Design review of a minibinder against an MBL fold metallo-hydrolase

The target was an MBL fold metallo-hydrolase from Pseudomonadota, or possibly one domain of it.

Target sequence: MSTIEREESWAATMRVCMPWPGIMAFYDGRIENKRLYSQEANWLDDGAYSLGTATYVIYQGTEAVVYDTHMSLRHAAFIRHTLQSQGITDIRVVMSHWHTDHVAGNGAFSDCEIIACDLTRALLSENRERLETGKPPIKPVVMPTATFHNCLTLHVGTIELELRQLDIHSADGVVVKIPSLGLVLAGDTLEDTLTYVTEPDRLDTHLKELARFKQWHFQWLLPNHGRYEIIELGGYPRELIDATEKYVAQLIRLKTDSSLANLSLKEFAAESLATGAVAWFEPYEAVHRHNVEQVLALEGTYVDY

Starting minibinder, 76 residues: MKKYEILLEMLRELEAAGFMEDAFEVRRRVRELGLSRVTWDELIEHLRELAEDESYPEEVREAIRRLIEFVKRARE

Structure prediction before any mutation:
């Protein structure tokens, strides 16, 4: 039986590192025998915390951009306090997409500019009640204060950020390309060990968008879900995209070859695991089972983990 | 994963001592080796080359030499 934490201590296992000049990573989760919200299945304990979640800050001088607000108000408050201790006074938020562990902390930045693509605002509005009544509830859902379509260029001091929309994982996905570093903050468009499928009827689009992503010029990737040690060293090489493509292609093949549903995750993703592009991690077994079930049922509505 | 944890601990020490840019460069060089594919011996040889690179401050080179010794002991 796992110990349930008091809410005031929900960010107690947060780890902070600086993988690149001007980039902070805020990582929490993958802590054995610990739950934050309850013993019953929920999106926080059986998703964001068990899988591990990183969000990022780009900063220079007194300016920062916070890329996603993490899995709770306490995590977001930790991030804000850390930035204040660094002398940062000008904070903007960029949202990667509308899902729970990326927006739960928006309330800690409600006095800041919160930037998202127009589709993210629409999806938050459409799903506000579900987010506010979930387990745990996200209350209130704090909306973006500014939106863009397709792309937007921002600066943090002299650091250029290219916010670009990618229809990967969620239709409203936004990544942050940082040309000076050859780096992309990738949100949930890529995950180690594997992608979480919420839109099983859009996997062909998923592959098409991954192919488009590969045409961009960059060398390194920082996902919101992955291994802390790889993130701390500066992120994943482009082979993470190849692993994601192979996994999605295998899921598509499942539609015409149901025997693939009988493979274990280690068998299903054997090639990518053997190369080390991704690593097996036990909690992703449940994610893989979820993905297989979604594809076989062709039910693409968003659900909690 | 022990070799990466030892490396990360050394990098954190360099950062705390004010050698941020040098620590970022060591990070970059190690990433480029292909973290999942590098052998212990390949890591040791690469670190030895870094420790002999006089463009780094002596304190950084001494830290890399200590890392080499920890990596060798962790190998056996």
């Amino acid at each position: 039986m796992s110990t349930i934490e008091r809410e005031e201590s929900w960010a107690a296992t947060m780890r902070v590192c600086m993988p690149w000049p001007g980039i902070m990573a805020f990582y929490d989760g993958r802590i054995e025998n610990k739950r934050l919200y309850s013993q019953e299945a929920n999106w926080l304990d059986d998703g964001a915390y068990s899988l591990g979640t990183a969000t990022y800050v780009i900063y220079q001088g007194t300016e920062a951009v916070v890329y996603d607000t993490h899995m709770s108000l306490r995590h977001a408050a930790f991030i804000r306090h850390t930035l204040q201790s660094q002398g940062i006074t000008d904070i903007r938020v960029v949202m990667s997409h509308w899902h729970t562990d990326h927006v739960a902390g928006n309330g800690a930045f409600s006095d800041c500019e919160i930037i998202a693509c127009d589709l993210t605002r629409a999806l938050l509005s459409e799903n506000r009640e579900r987010l506010e009544t979930g387990k745990p509830p996200i209350k209130p859902v704090v909306m973006p204060t500014a939106t863009f379509h397709n792309c937007l260029t921002l600066h943090v001091g002299t650091i250029e950020l290219e916010l670009r929309q990618l229809d990967i994982h969620s239709a409203d996905g936004v990544v942050v390309k940082i040309p000076s570093l050859g780096l992309v903050l990738a949100g949930d468009t890529l995950e180690d060990t594997l992608t979480y499928v919420t839109e099983p009827d859009r996997l062909d689009t998923h592959l098409k968008e991954l192919a488009r992503f590969k045409q961009w010029h960059f060398q390194w990737l920082l996902p919101n879900h992955g291994r802390y040690e790889i993130i701390e060293l500066g992120g994943y090489p482009r082979e993470l995209i190849d692993a994601t493509e192979k996994y999605v292609a295998q899921l598509i093949r499942l539609k015409t070859d149901s025997s693939l549903a009988n493979l274990s995750l280690k068998e299903f993703a054997a090639e990518s695991l053997a190369t080390g592009a991704v690593a097996w991690f036990e909690p992703y077994e449940a994610v893989h089972r979820h993905n297989v079930e979604q594809v076989l049922a062709l039910e693409g509505t968003y659900v909690d983990y | 994963m022990k070799k990466y944890e030892i490396l990360l601990e050394m990098l954190r020490e360099l950062e705390a001592a004010g050698f941020m840019e040098d620590a970022f460069e060591v990070r970059r060089r190690v990433r480029e080796l292909g973290l999942s594919r590098v052998t212990w011996d390949e890591l040791i040889e690469h670190l030895r080359e870094l420790a002999e690179d006089e463009s780094y401050p002596e304190e950084v080179r001494e830290a890399i030499r200590r890392l080499i010794e920890f990596v060798k002991r962790a190998r056996e």

All structures and binding effects described here were computed, and none has been tested by experiment.

The first trial made the swap L8N in the binder's first helix. Relative to the starting design, predicted affinity rose sharply. Leu8 had rested against the target's Glu229, Glu232 and Leu233. Asn8 stayed against Glu232 and formed a hydrogen bond to the backbone of Glu229. Elsewhere, the binder's Tyr4 settled onto target Ile230, while its Ser36 eased away from target Gly276. A small amide that can donate hydrogen bonds probably suited this acidic stretch of target helix better than a hydrocarbon did. The variant became the current lead.

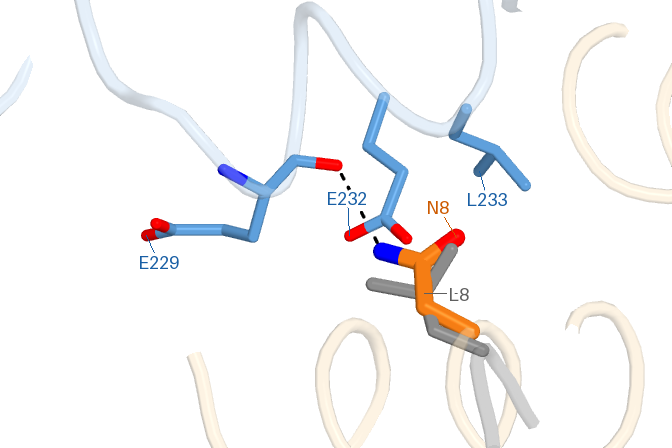
The L8N swap beside target Glu229, Glu232 and Leu233, with the old side chain in gray, the new one in orange and target residues in blue. The close-ups each come from a single predicted structure, whose polar contacts are dashed; the text follows the consensus of the predictions, so the two can differ.

Next came L7V, which was predicted to leave the binder far better able to bind than the current lead. Leu7 had made no lasting contact with the target, and Val7 only grazed the target's Leu233. The neighboring binder residue, Asn8, gained a hydrogen bond to target Glu232. The smaller side chain may have let the first helix sit more favorably, since its own contact seemed too slight to explain so large a gain. L7V was carried forward along with L8N.

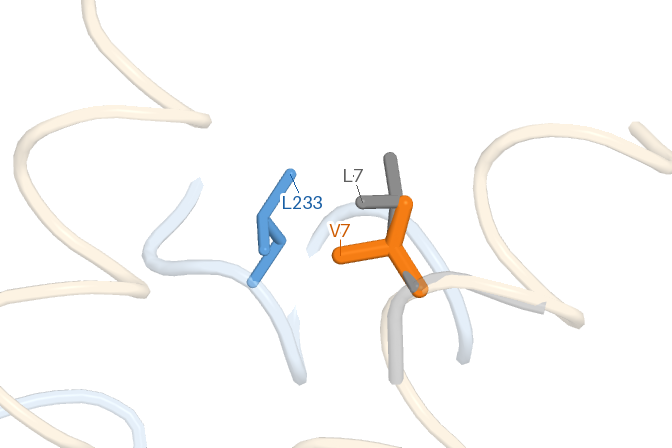
The L7V swap, shown with target Leu233.

For R12H, the computed result was weaker binding than that of the current lead. Arg12, farther along the first helix, had formed a salt bridge with the target's Glu232. His12 reached the same residue with a hydrogen bond. Histidine is shorter than arginine and mostly uncharged at neutral pH, so the loss of charge pairing was the likely cost. Arg12 stayed.

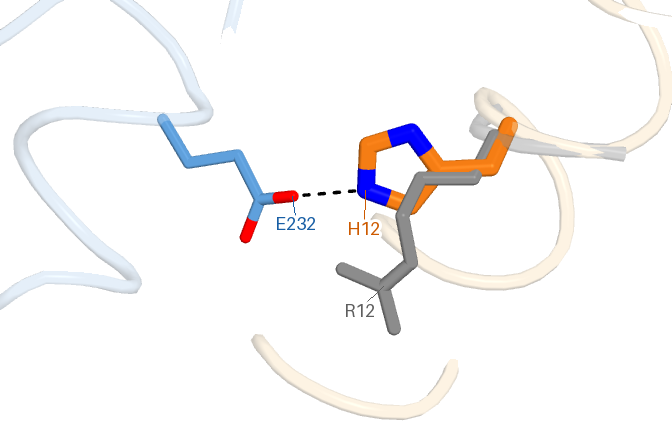
The R12H swap, shown with target Glu232.

The fourth trial paired K2S with I6L, and the prediction was that this variant bound better than the current lead. Neither position 2, in the binder's opening loop, nor position 6, in its first helix, engaged the target consistently before or after. The new contacts lay elsewhere: binder Arg37 formed a salt bridge with target Glu239, and binder Glu5 came near the like-charged target Glu229. The attraction may have outweighed the repulsion, but the contacts did not show how the swaps brought this about, and neither could be credited alone. Both joined the current lead.

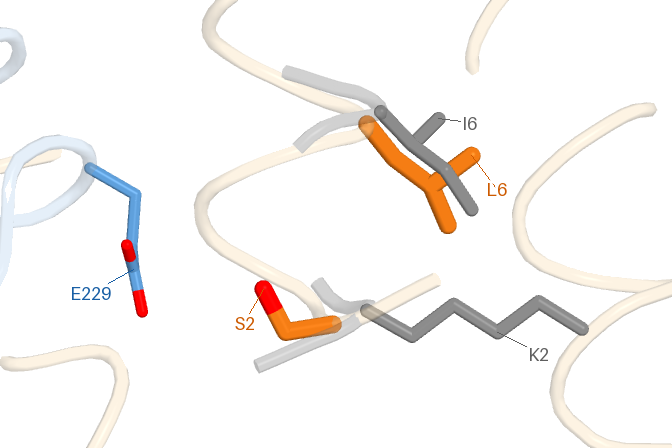
The K2S and I6L swaps, shown with target Glu229.

The fifth trial placed R31V in the second helix. Relative to the current lead, modelled affinity fell steeply. Arg31 had lain against the target's Trp20, Trp220, Leu233 and Gly234 while hydrogen bonding to the backbone of Leu233. Val31 kept only the packing with Trp220 and Leu233. The binder's Val7 and Asn8 also closed onto Leu233, without making up the difference. Arginine can lie along aromatic rings and still donate hydrogen bonds, and valine presumably lacked both the reach and the polar tip for this site. The swap was dropped.

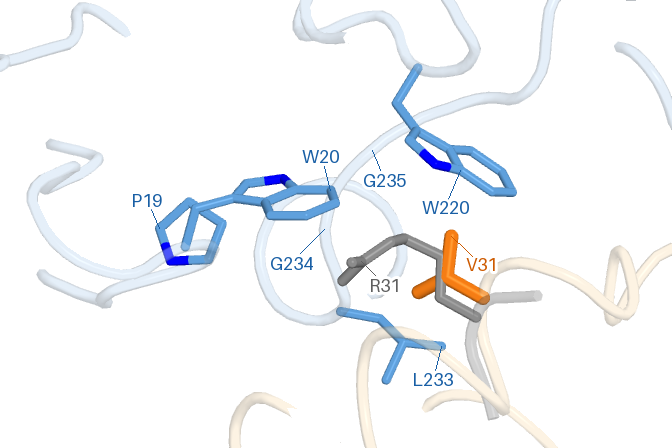
The R31V swap among target Pro19, Trp20, Trp220, Leu233, Gly234 and Gly235.

A variant combining N8H and F24Q was expected to be far less able to bind than the current lead. His8 kept a hydrogen bond to the target's Glu232 but lost the packing there and the bond to the Glu229 backbone. In the second helix, Phe24 had covered the target's Met18, Trp20 and Pro21. Gln24 remained against Trp20 and Pro21, and met Met18 through a backbone hydrogen bond instead.

Other binder contacts shifted too. Tyr4 left target Ile230 and hydrogen bonded to Glu232, Arg12 lost its salt bridge to that glutamate, and Glu5 moved away from target Glu229. This suggested a disturbed first helix, although the loss could not be assigned to either swap alone. Neither was kept.

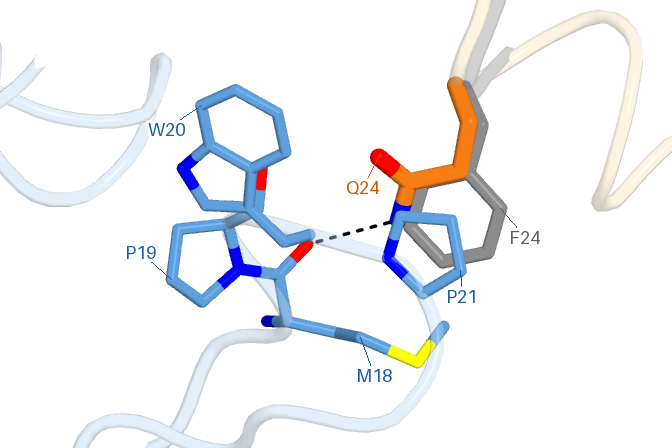
The F24Q swap beside target Met18, Pro19, Trp20 and Pro21.

With F24H alone, computed binding was about the same as for the current lead. His24 lay against the target's Met18, Trp20 and Pro21 just as Phe24 had, suggesting that a smaller, more polar ring could also cover this loop. The salt bridge between binder Arg37 and target Glu239 disappeared at no evident cost, which cast some doubt on its part in the earlier gain from K2S and I6L. The current lead kept Phe24.

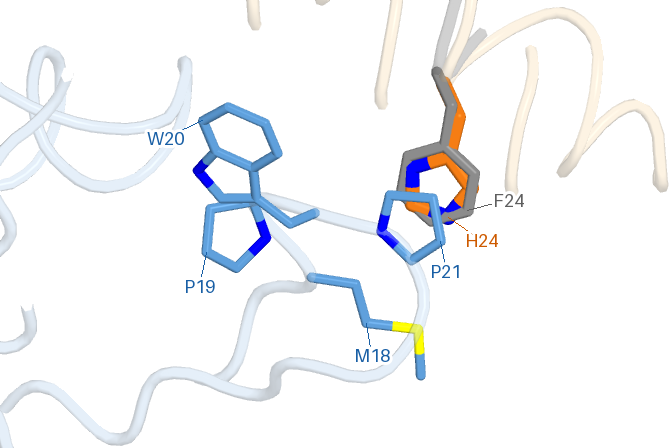
The F24H swap beside target Met18, Pro19, Trp20 and Pro21.

As for A17Q together with F70K, the prediction was that the variant bound about as well as the current lead. Position 17 in the binder's first helix and position 70 in its fourth had no regular contact with the target, with either the old or the new side chains. That fitted the unchanged result, and neither swap was carried forward.

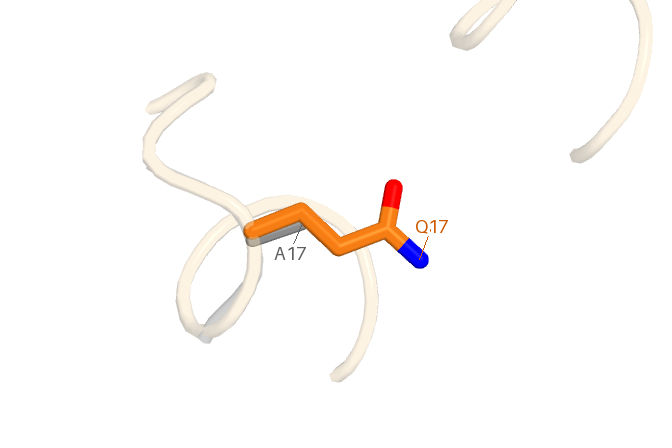
The A17Q swap, with no target residue close enough to be drawn.

The ninth trial made S36T, in the loop after the binder's second helix. Relative to the current lead, predicted affinity was essentially unmoved. Ser36 had brushed the target's Thr275 and Gly276, and Thr36 brushed only Gly276. With contact this light, an added methyl group apparently had little to gain or disturb. Ser36 was retained.

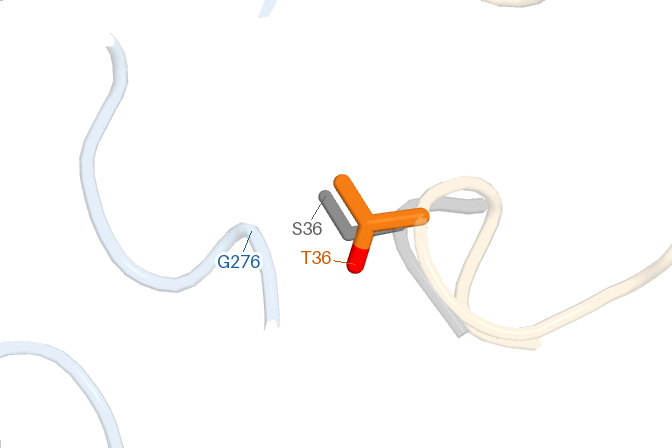
The S36T swap, shown with target Gly276.

The R27V swap was predicted to leave the binder much less able to bind than the current lead. From the second helix, Arg27 had spanned the target's Pro19 and Leu233 and donated a hydrogen bond to the backbone of Glu232. The valine variant could not be placed reliably on the target, so its contacts were unknown. A short, branched side chain probably could not bridge the target's loop and helix as arginine had, and valine is also less favorable within a helix. Arg27 stayed.

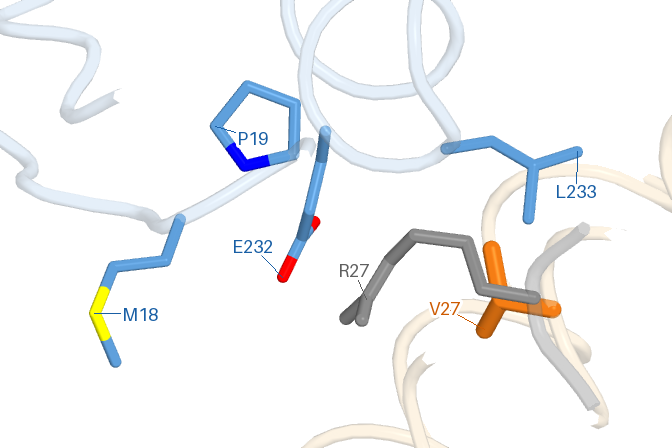
The R27V variant laid onto the earlier design's pose, with target Met18, Pro19, Glu232 and Leu233.

For N8T, the calculation gave far weaker binding than for the current lead. Thr8 sat against the target's Glu232 and Leu233, but the hydrogen bonds from Asn8 to Glu232 and the Glu229 backbone were gone. Like the original leucine, threonine offered only packing. Polarity alone therefore seemed insufficient, and the reach and geometry of the asparagine amide probably mattered. Asn8 was kept.

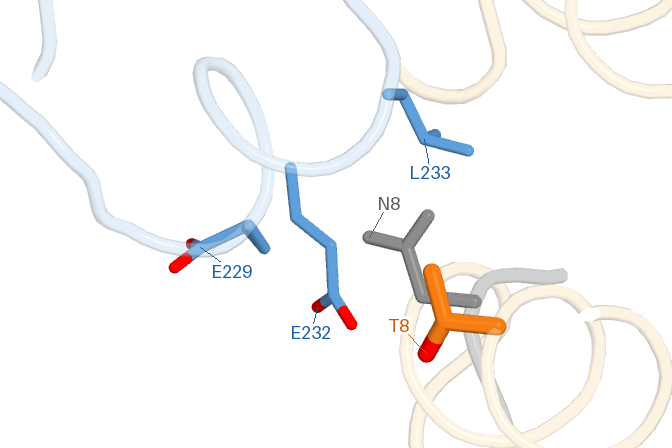
The N8T swap beside target Glu229, Glu232 and Leu233.

In the case of S55D, the variant was modelled as binding about as well as the current lead. Position 55 lay in a binder loop, where neither serine nor aspartate held any contact with the target. The added negative charge was presumably too remote to matter, and the swap was not adopted.

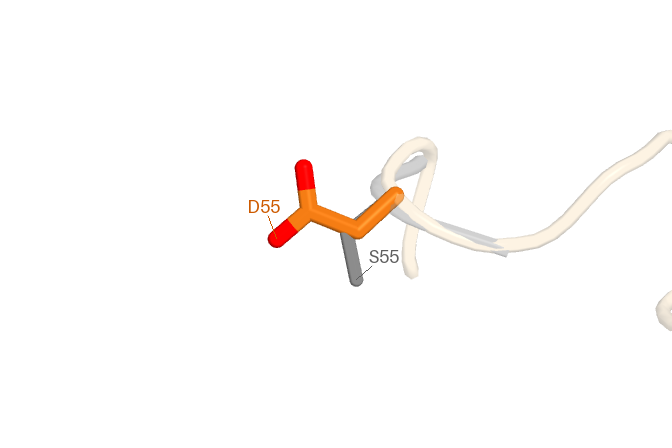
The S55D swap, with no target residue near enough to be drawn.

The thirteenth trial took F70K by itself. Relative to the current lead, expected affinity was neither clearly raised nor lowered. Phe70 and Lys70 both stayed clear of the interface, as they had when the swap was paired with A17Q. The result said little about whether the binder's own fold would be as stable with a charge in place of an aromatic ring. Phe70 remained.

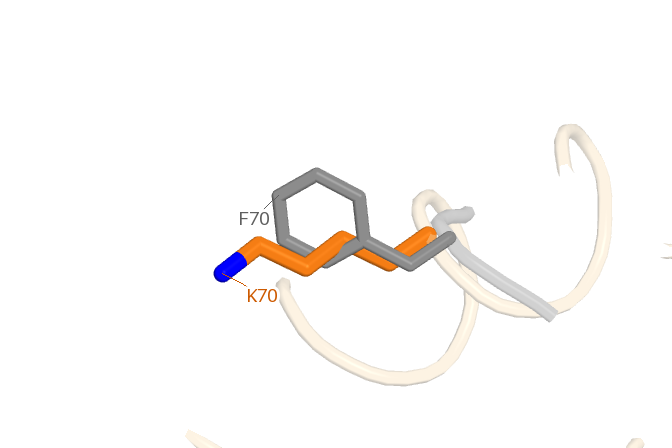
The F70K swap, with no target residue within drawing range.

The R31Y variant was predicted to be far less able to bind than the current lead. No dependable bound arrangement emerged for Tyr31, so it was unclear whether any of Arg31's contacts with the target's Trp20, Trp220, Leu233 and Gly234 survived. Taken with R31V, the result suggested that neither a small hydrophobic group nor a bulky, rigid ring could replace a long, flexible side chain with a charged, hydrogen-bonding tip. Arg31 was retained.

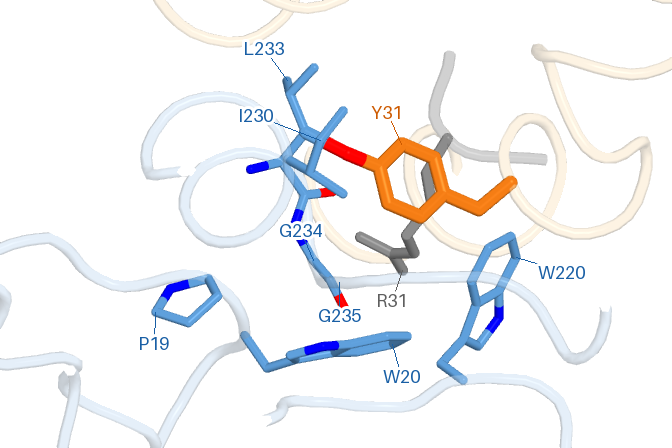
The R31Y swap among target Pro19, Trp20, Trp220, Ile230, Leu233, Gly234 and Gly235.

The best design overall carried K2S, I6L, L7V and L8N. It was predicted to bind far better than the starting design, and its interface was modelled with confidence.

Final sequence: MSKYELVNEMLRELEAAGFMEDAFEVRRRVRELGLSRVTWDELIEHLRELAEDESYPEEVREAIRRLIEFVKRARE

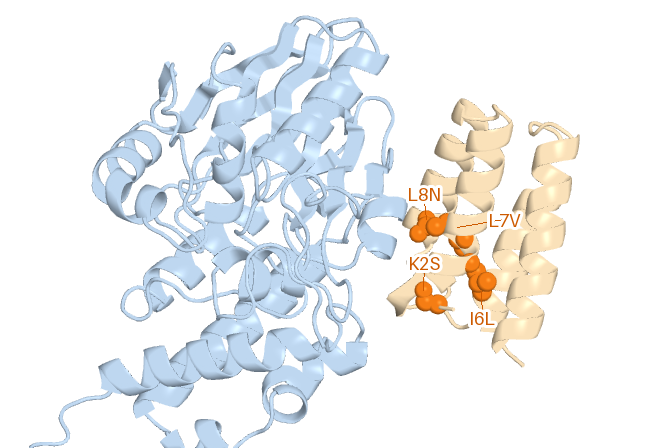
The whole final complex, with the target in pale blue, the binder in pale orange and the side chains that differ from the start as orange spheres.

The predictions favored a binder that engaged the target's helix from Glu229 to Leu233, its loop from Met18 to Pro21, and nearby Trp220. On the binder's first helix, they favored asparagine at position 8 for hydrogen bonds to target Glu232 and the Glu229 backbone, arginine at 12 for a salt bridge to Glu232, and valine over leucine at 7. Ser2 and Leu6 helped as a pair, apparently indirectly. On the second helix, they favored arginines at 27 and 31, each combining packing with a hydrogen bond to the target's backbone, and accepted either a phenylalanine or a histidine ring at 24. The binder's Tyr4, Met20 and Leu35 added packing and Arg37 a salt bridge, but these were never varied, nor was Glu5, which remained close to the like charge of target Glu229.

The changes to avoid, on these predictions, were leucine or threonine at binder position 8, histidine at 12, valine at 27, valine or tyrosine at 31, and N8H combined with F24Q. The swaps tried at positions 17, 36, 55 and 70, on the rim of the interface or outside it, made little difference to computed binding.